# Reading a nanobody interface with ribosomal protein eS24

The target was archaeal eS24, a protein of the small ribosomal subunit. Its site spanned strands, loops and short helices, offering greasy leucines and isoleucines among many charged side chains. The binder was a 113-residue nanobody, numbered sequentially along the chain rather than by an antibody scheme. Nothing was measured: every structure and outcome here came from a prediction model.

Target sequence: MEIEVVSERNNPLLRRVELRIRVEHKGKKTPTRDEVREAIAKIKKVQKDRVIVDYLHSEFGWGVSRGYVKIYDTKKDALEIEEEHILIRNGLIEKKEG

Starting nanobody: DVQLVESGGGLVQPGGSLRLSCAASESISSIKRLAWYRQGPGEQRELVAVIFSSGNTHYADSVKGRFTISRDNAKNMVYLLMSNLRPEDTAVYYCNRLNYGPWGQGTQVTVSS

Predicted structure:
Amino acid sequence: MEIEVVSERNNPLLRRVELRIRVEHKGKKTPTRDEVREAIAKIKKVQKDRVIVDYLHSEFGWGVSRGYVKIYDTKKDALEIEEEHILIRNGLIEKKEG
Amino acid sequence: DVQLVESGGGLVQPGGSLRLSCAASESISSIKRLAWYRQGPGEQRELVAVIFSSGNTHYADSVKGRFTISRDNAKNMVYLLMSNLRPEDTAVYYCNRLNYGPWGQGTQVTVSS
């Protein structure tokens, strides 16, 4: 899997950096959100719990995906600002009230 | 579906103040993130202020110290108190849940020297 950061925007109001990414995975399955979070965390040298994958969408049916990734200033900021269903999908919180 | 209706816009001189109101069709007490956006002529809609259910608030740098977002859950109202208004604050202002798709009509604010 190779990741290209296509664009990067700072969003101080929402205490995050917003990335548009392109993921090359030719001949392989679309990577999971967790795999992308780990890869972005390494590239950006940040803790994984600050990294949220908003979406990851296949472009051409084969080997290329585009994603929208948010890197919050802190985990606390992510927990306050981000939508609950996104946090659940990224494994930062569990679905409650069981 | 919650309907949010903006009001309180108008014409104001630079340095003036204005309070925008946003009336909700149902209880907002369960809504975690409420926001004001604005759209100037020929511009994209931009986020101006957010208020969280905790009472915490965030502002765009361009309005910090001049604008105050607040919510009144008992009245199902969201407010934007704008002070020290500038010509660049001229826009249609929208109230919405953060990252929610449907938009109201908005309320026009015009700051004219």
């Amino acid at each position: 899997m190779e990741i290209e950061v296509v664009s990067e925007r700072n969003n101080p109001l929402l205490r995050r950096v917003e990335l548009r990414i392109r993921v090359e995975h030719k001949g392989k399955k679309t990577p999971t959100r967790d795999e992308v979070r780990e890869a972005i965390a390494k590239i950006k040298k940040v803790q994984k719990d600050r990294v949220i994958v908003d979406y990851l969408h296949s472009e051409f049916g084969w080997g290329v995906s585009r994603g929208y990734v948010k890197i919050y200033d802190t985990k606390k900021d992510a927990l306050e600002i981000e939508e609950e269903h996104i946090l659940i999908r990224n494994g930062l919180i569990e679905k409650k009230e069981g | 579906d919650v309907q949010l209706v903006e009001s309180g816009g108008g014409l104001v001189q630079p340095g003036g103040s204005l309070r925008l109101s946003c009336a909700a069709s149902e209880s907002i007490s369960s809504i975690k993130r409420l926001a004001w956006y604005r759209q100037g002529p020929g511009e994209q809609r931009e986020l101006v202020a957010v208020i969280f259910s905790s009472g915490n608030t965030h502002y765009a740098d361009s309005v910090k110290g001049r604008f105050t977002i607040s919510r009144d859950n008992a009245k199902n109202m969201v407010y934007l108190l704008m002070s020290n208004l500038r010509p660049e604050d001229t826009a249609v202002y929208y109230c919405n849940r953060l990252n929610y798709g449907p938009w109201g009509q908005g309320t026009q604010v015009t700051v004219s020297s």

Each trial altered the best design so far, and every swapped residue belongs to the binder.

## The three binding loops

The first trial put alanine in place of Ser29, proline in place of Lys32 and lysine in place of Tyr100. Only Lys32 had held a steady contact, a salt bridge to target Glu84. The predicted affinity was severely compromised. The model could not place the binder reliably. Proline removes a charge and constrains the backbone, but no single swap could be blamed.

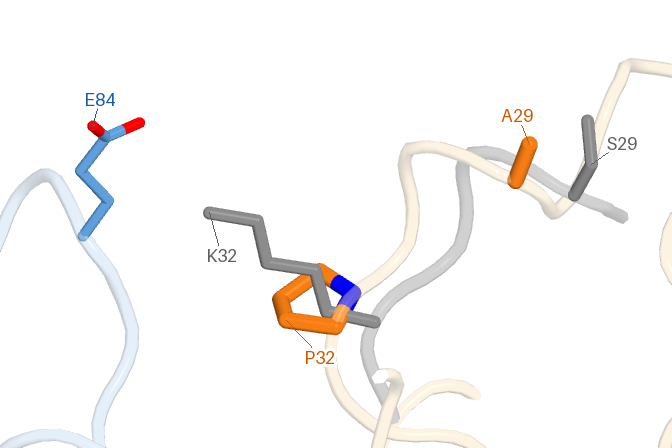
Proline for Lys32 and alanine for Ser29 are shown with target Glu84; in close-ups, old side chains are gray, new ones orange and target residues blue. Only one of the repeated predictions is pictured each time, with dashes for its possible hydrogen bonds; the description keeps to bonds found in a majority of the models.

Next came lysine in place of Arg33, leucine in place of Phe52 and aspartate in place of Leu98. Arg33 had touched target Ile81 and paired with Glu83, Phe52 had rested on target Glu80 and Ile81, and Leu98 on target Leu14. The model reported impaired binding. No trustworthy complex emerged; a charge beside Leu14 was one possible cause.

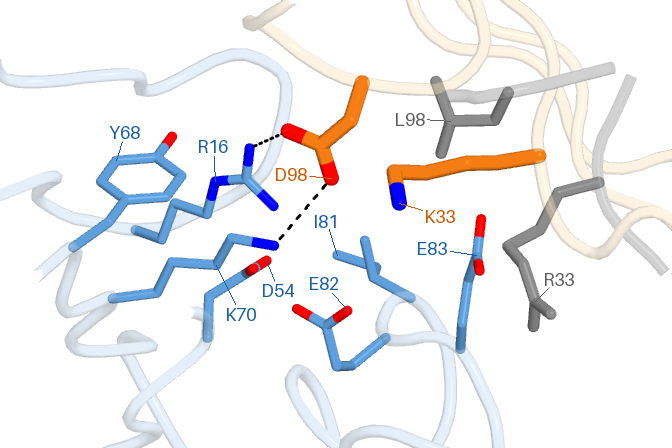
Lysine for Arg33 and aspartate for Leu98 are shown with target Arg16, Ile81, Glu83 and neighbors.

Another trial combined isoleucine in place of Val50, leucine in place of Phe52 and lysine in place of Asn99. Val50 had grazed target Leu13 and Leu14, Phe52 had met target Glu80 and Ile81, and Asn99 had brushed target Glu83. Carrying these, the binder formed a weaker predicted interaction than the starting design. Ile50 nestled against both leucines and Leu52 kept the old partners, but Lys99 found none. Binder Lys32 traded its salt bridge for backbone hydrogen bonds, and binder His58 lost one. The cause remained unresolved.

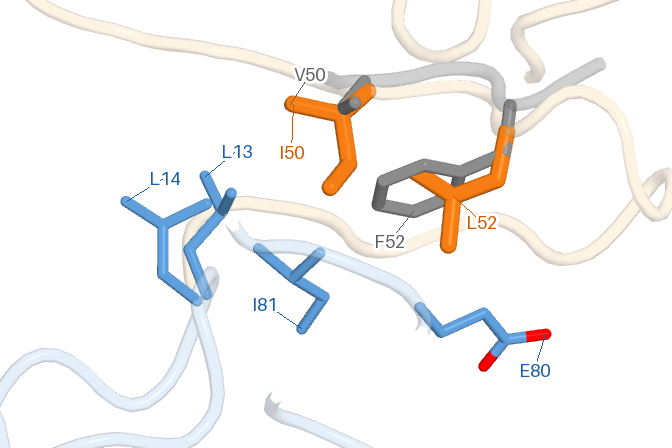
Leucine for Phe52 and isoleucine for Val50 are shown with target Leu13, Leu14, Glu80 and Ile81.

Tyrosine was then tried in place of Ser54, a CDR2 residue hydrogen-bonded to target Glu80. What this did, basically, was reduce predicted binding sharply. The binder's position became uncertain, perhaps because the ring was too bulky there.

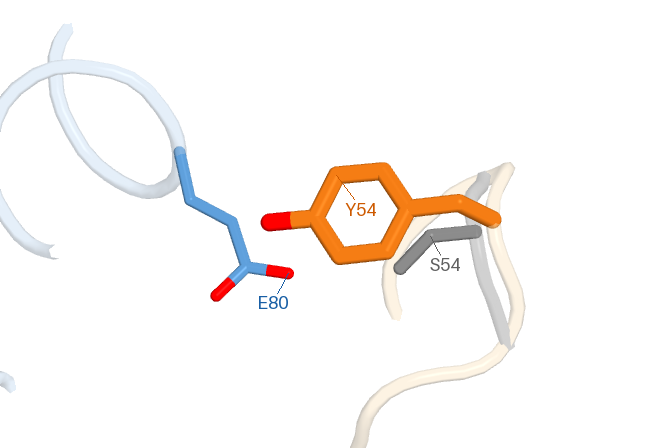
Tyrosine for Ser54 is shown with target Glu80, with the variant laid onto the earlier pose.

The following trial put methionine in place of His58, aspartate in place of Asn99 and arginine in place of Tyr100. His58 had touched target Leu13, Arg15 and Ile81, hydrogen-bonding to the first two; Asn99 had skimmed target Glu83, and Tyr100 had no steady partner. Predicted affinity improved, and all three swaps were carried forward. Met58 lay against Leu13 and Ile81. Asp99 formed salt bridges with target Arg16 and Lys70, despite nearby Glu82, and Arg100 paired with Glu83. Better charge matching probably helped, though the credit could not be divided.

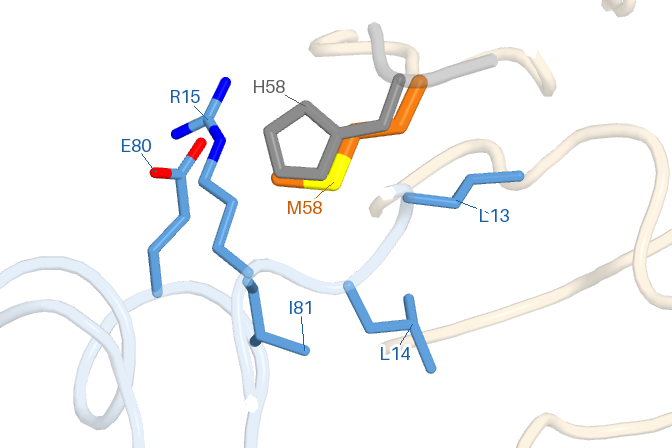
Methionine for His58 is shown with target Leu13, Arg15, Ile81 and neighbors.

## CDR3 and its neighbors

Glutamine went in place of Leu98, which had leaned on target Leu14. The model indicated greatly impaired binding. It found no dependable arrangement, suggesting that a polar amide suited this greasy contact poorly.

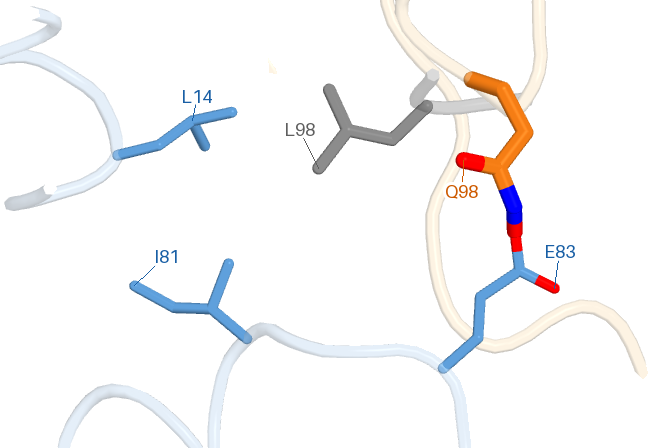
Glutamine for Leu98 is shown with target Leu14, Ile81 and Glu83.

Asparagine was tested in place of Arg100, the partner of target Glu83. The predicted interaction roughly matched that of the best design so far, so arginine stayed. Asn100 only grazed target Tyr55 and Tyr68. The salt bridge seemed dispensable, perhaps because binder Arg97 also paired with Glu83.

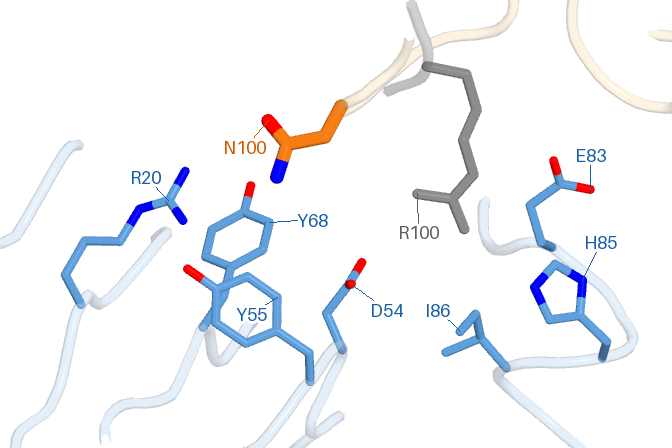
Asparagine for Arg100 is shown with target Tyr55, Tyr68, Glu83 and neighbors.

In CDR2, tyrosine went in place of Phe52, which by then touched target Ile81. This left predicted binding about as it was, and was not kept. The binder sat differently, with Tyr52 hydrogen-bonding to the backbone of target Leu79 and resting on Glu84 and Ile93. The new contacts apparently offered no net advantage.

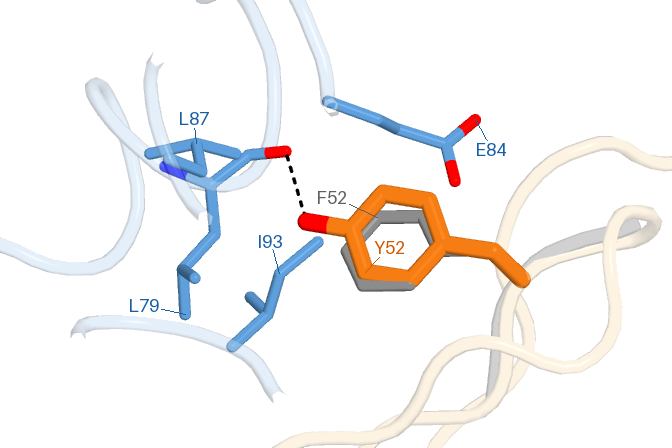
Tyrosine for Phe52 is shown with target Leu79, Glu84, Leu87 and Ile93, with the old binder laid onto the new pose.

Tyrosine in place of Phe52 then joined threonine in place of Val50 and tyrosine in place of Arg97. The old residues had, respectively, touched target Ile81, brushed target Leu13 and Leu14, and paired with target Glu83. Predicted affinity was badly compromised. No reliable complex formed. Since Tyr52 alone had been tolerated, suspicion fell on the other swaps or the combination.

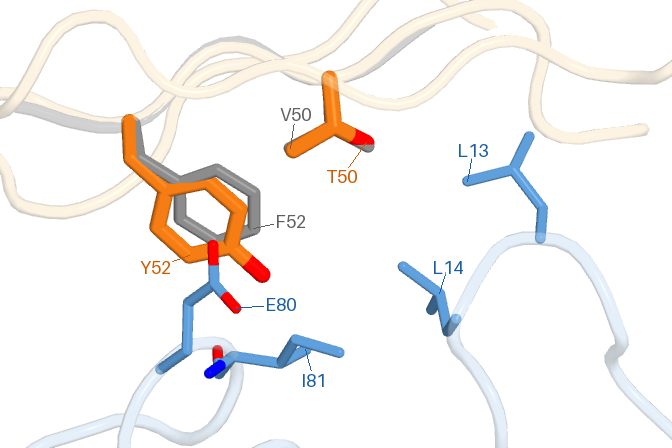
Tyrosine for Phe52 and threonine for Val50 are shown with target Leu13, Leu14, Glu80 and Ile81, with the variant laid onto the earlier pose.

Next were arginine in place of Lys32, tryptophan in place of Tyr59 and methionine in place of Leu98. Lys32 had hydrogen-bonded to the target backbone at Leu79 and Glu82, Tyr59 had skimmed target Leu13, and Leu98 had met target Leu14. Modelled binding was heavily impaired. The placement was too uncertain to reveal which swap mattered.

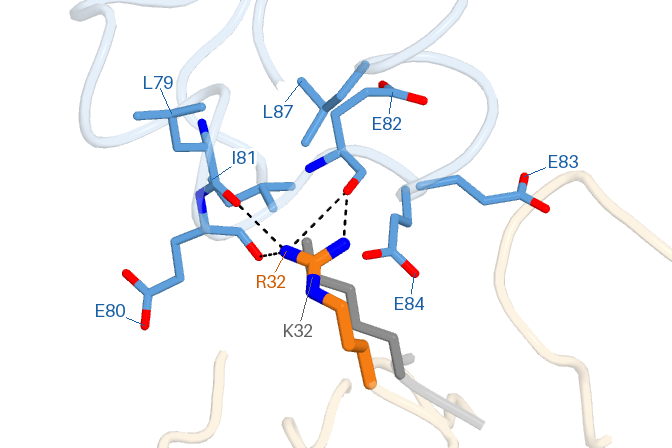
Arginine for Lys32 is shown with target Leu79, Glu82 and neighbors.

Isoleucine was tried in place of Leu98, the contact for target Leu14. Carrying it, the binder formed a stronger predicted interaction, and became the best design so far. Ile98 kept that contact. Binder Asp99 gained a hydrogen bond to target Tyr68, though it neared the like-charged target Asp54, which binder Arg100 now bridged. Binder Asn56 lost its bond to target Glu80. Branching nearer the backbone may have repositioned CDR3 while preserving the hydrophobic contact.

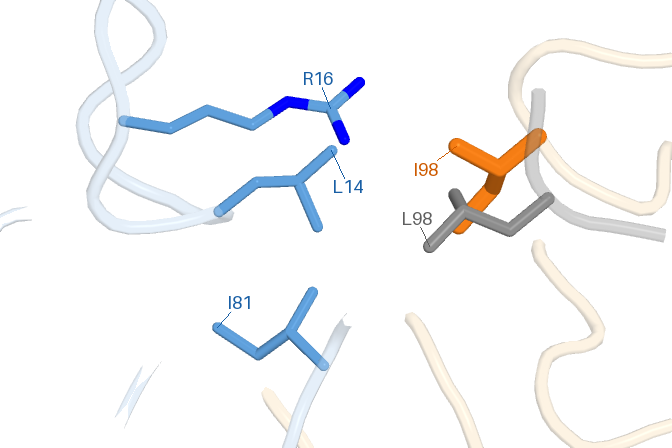
Isoleucine for Leu98 is shown with target Leu14, Arg16 and Ile81.

## CDR2 and CDR1

Threonine went in place of Asn56, now only brushing target Glu80. This basically left predicted binding unchanged, and asparagine stayed. Thr56 made no lasting contact, so there had probably been little to lose.

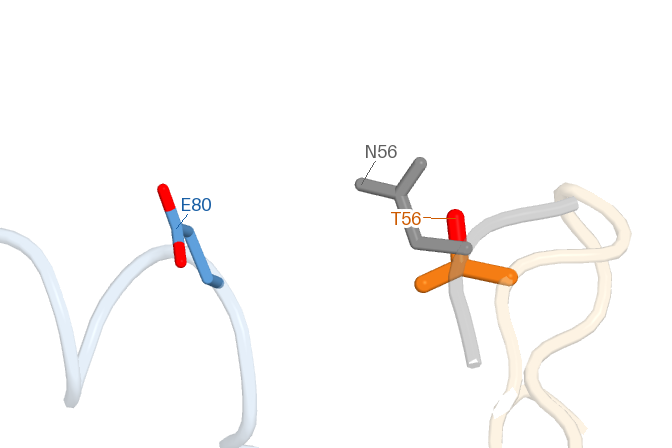
Threonine for Asn56 is shown with target Glu80.

Lysine was tested in place of Met58, which lay on target Leu13 and Ile81. Predicted affinity was essentially unaltered, and methionine remained. Lys58 touched only Leu13, as binder Val50 now did too. Lysine's hydrocarbon stem plausibly stood in for methionine.

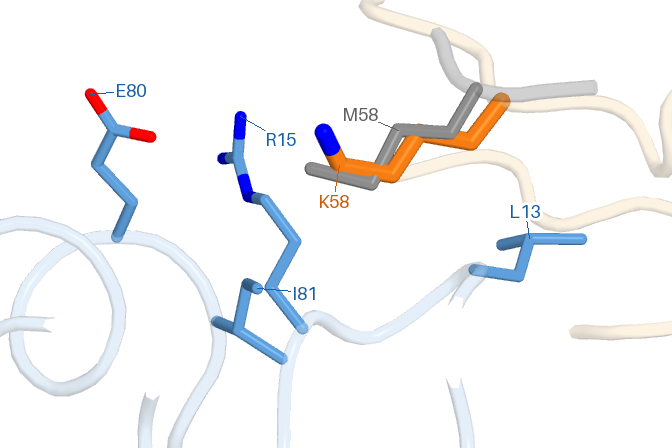
Lysine for Met58 is shown with target Leu13, Arg15, Glu80 and Ile81.

In CDR1, histidine went in place of Arg33. The arginine had paired with target Glu82 and Glu83 and hydrogen-bonded to the Ile81 backbone, despite lying near positive target Arg16 and Lys70. The model showed severely impaired binding. His33 kept the backbone bond and touched Glu83, but both salt bridges vanished, as did binder Lys32's bond to target Leu79. Histidine, shorter and mostly neutral, probably could not serve the acidic pair.

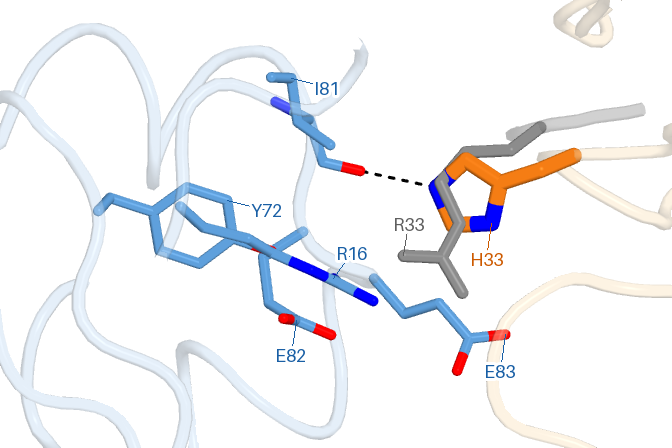
Histidine for Arg33 is shown with target Ile81, Glu82, Glu83 and neighbors.

Tryptophan was tried in place of Val50, which lightly touched target Leu13 and Leu14. The predicted interaction was far weaker than that of the best design so far. The model settled on no credible placement; the double ring may have overfilled the space.

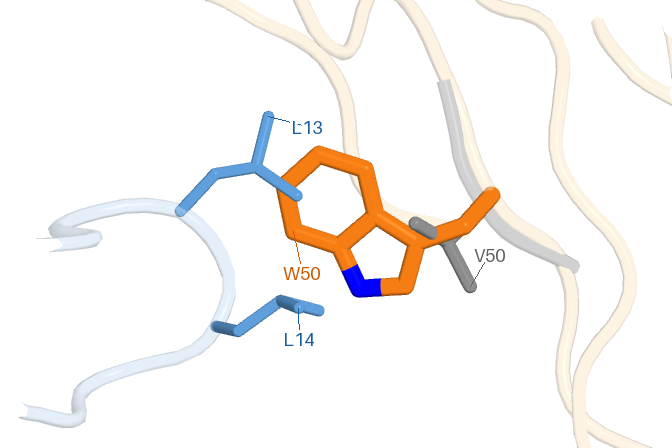
Tryptophan for Val50 is shown with target Leu13 and Leu14, with the variant laid onto the earlier pose.

Lysine alone went in place of Arg33, the partner of target Glu82 and Glu83. This cut predicted binding steeply. Lys33 kept the Ile81 backbone bond and the Glu83 bridge but missed Glu82, and binder Arg97 lost its own bridge to Glu83. Charge alone seemed insufficient: arginine's broad guanidinium group can engage two carboxylates more readily.

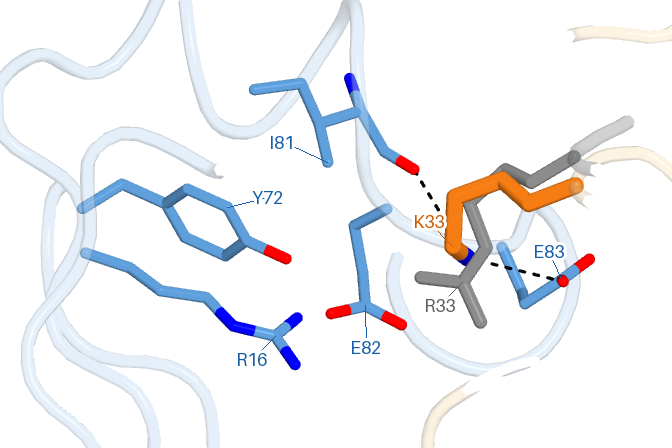
Lysine for Arg33 is shown with target Ile81, Glu82, Glu83 and neighbors.

Leucine alone went in place of Phe52, which rested on target Ile81. Predicted affinity improved, and the swap was kept. Leu52 lay against target Glu80. Binder Arg33 exchanged its backbone bond to Ile81 for close packing, Val50 settled onto target Leu13, and Asn56 regained its bond to Glu80. The smaller side chain perhaps let its neighbors fit better. Its earlier losses may therefore have reflected the accompanying swaps or the different background.

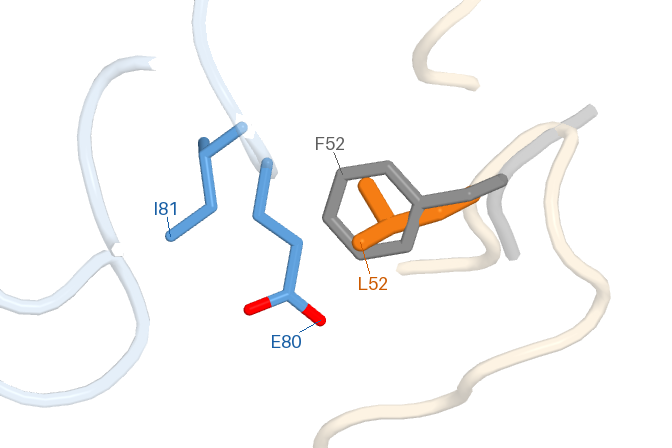
Leucine for Phe52 is shown with target Glu80 and Ile81.

## The whole interface

The best design overall carried Leu52, Met58, Ile98, Asp99 and Arg100. It was modelled with confidence and predicted to bind far better than the starting nanobody.

Final nanobody: DVQLVESGGGLVQPGGSLRLSCAASESISSIKRLAWYRQGPGEQRELVAVILSSGNTMYADSVKGRFTISRDNAKNMVYLLMSNLRPEDTAVYYCNRIDRGPWGQGTQVTVSS

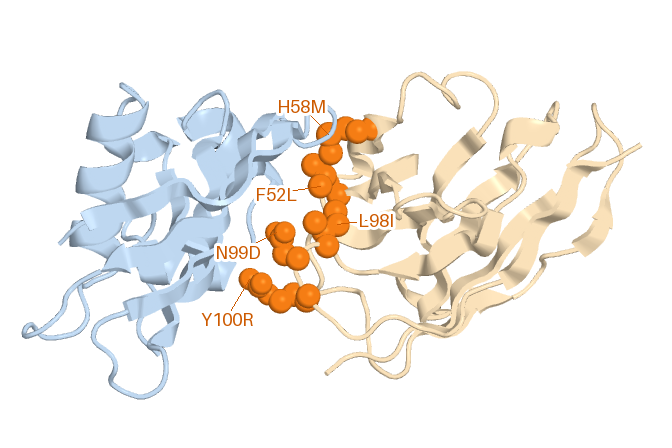
The final complex shows the target in pale blue, the binder in pale orange and the changed side chains as orange spheres.

The predictions favored positive side chains along the target's Leu79 to Glu83 stretch: binder Arg33 spanning Glu82 and Glu83, supported by Arg97 and by Lys32's bonds to the target backbone. Against target Leu13 and Leu14, they favored moderate hydrophobic residues, namely binder Leu47, Val50 and especially Ile98, with leucine at binder position 52 beside target Glu80. Binder Asp99 complemented target Arg16 and Lys70, though it was never tested alone. Binder positions 56, 58 and 100 tolerated the alternatives tried. The predictions argued against replacing Arg33, even with lysine, against a polar residue at binder position 98, and against large rings at binder positions 50 and 54.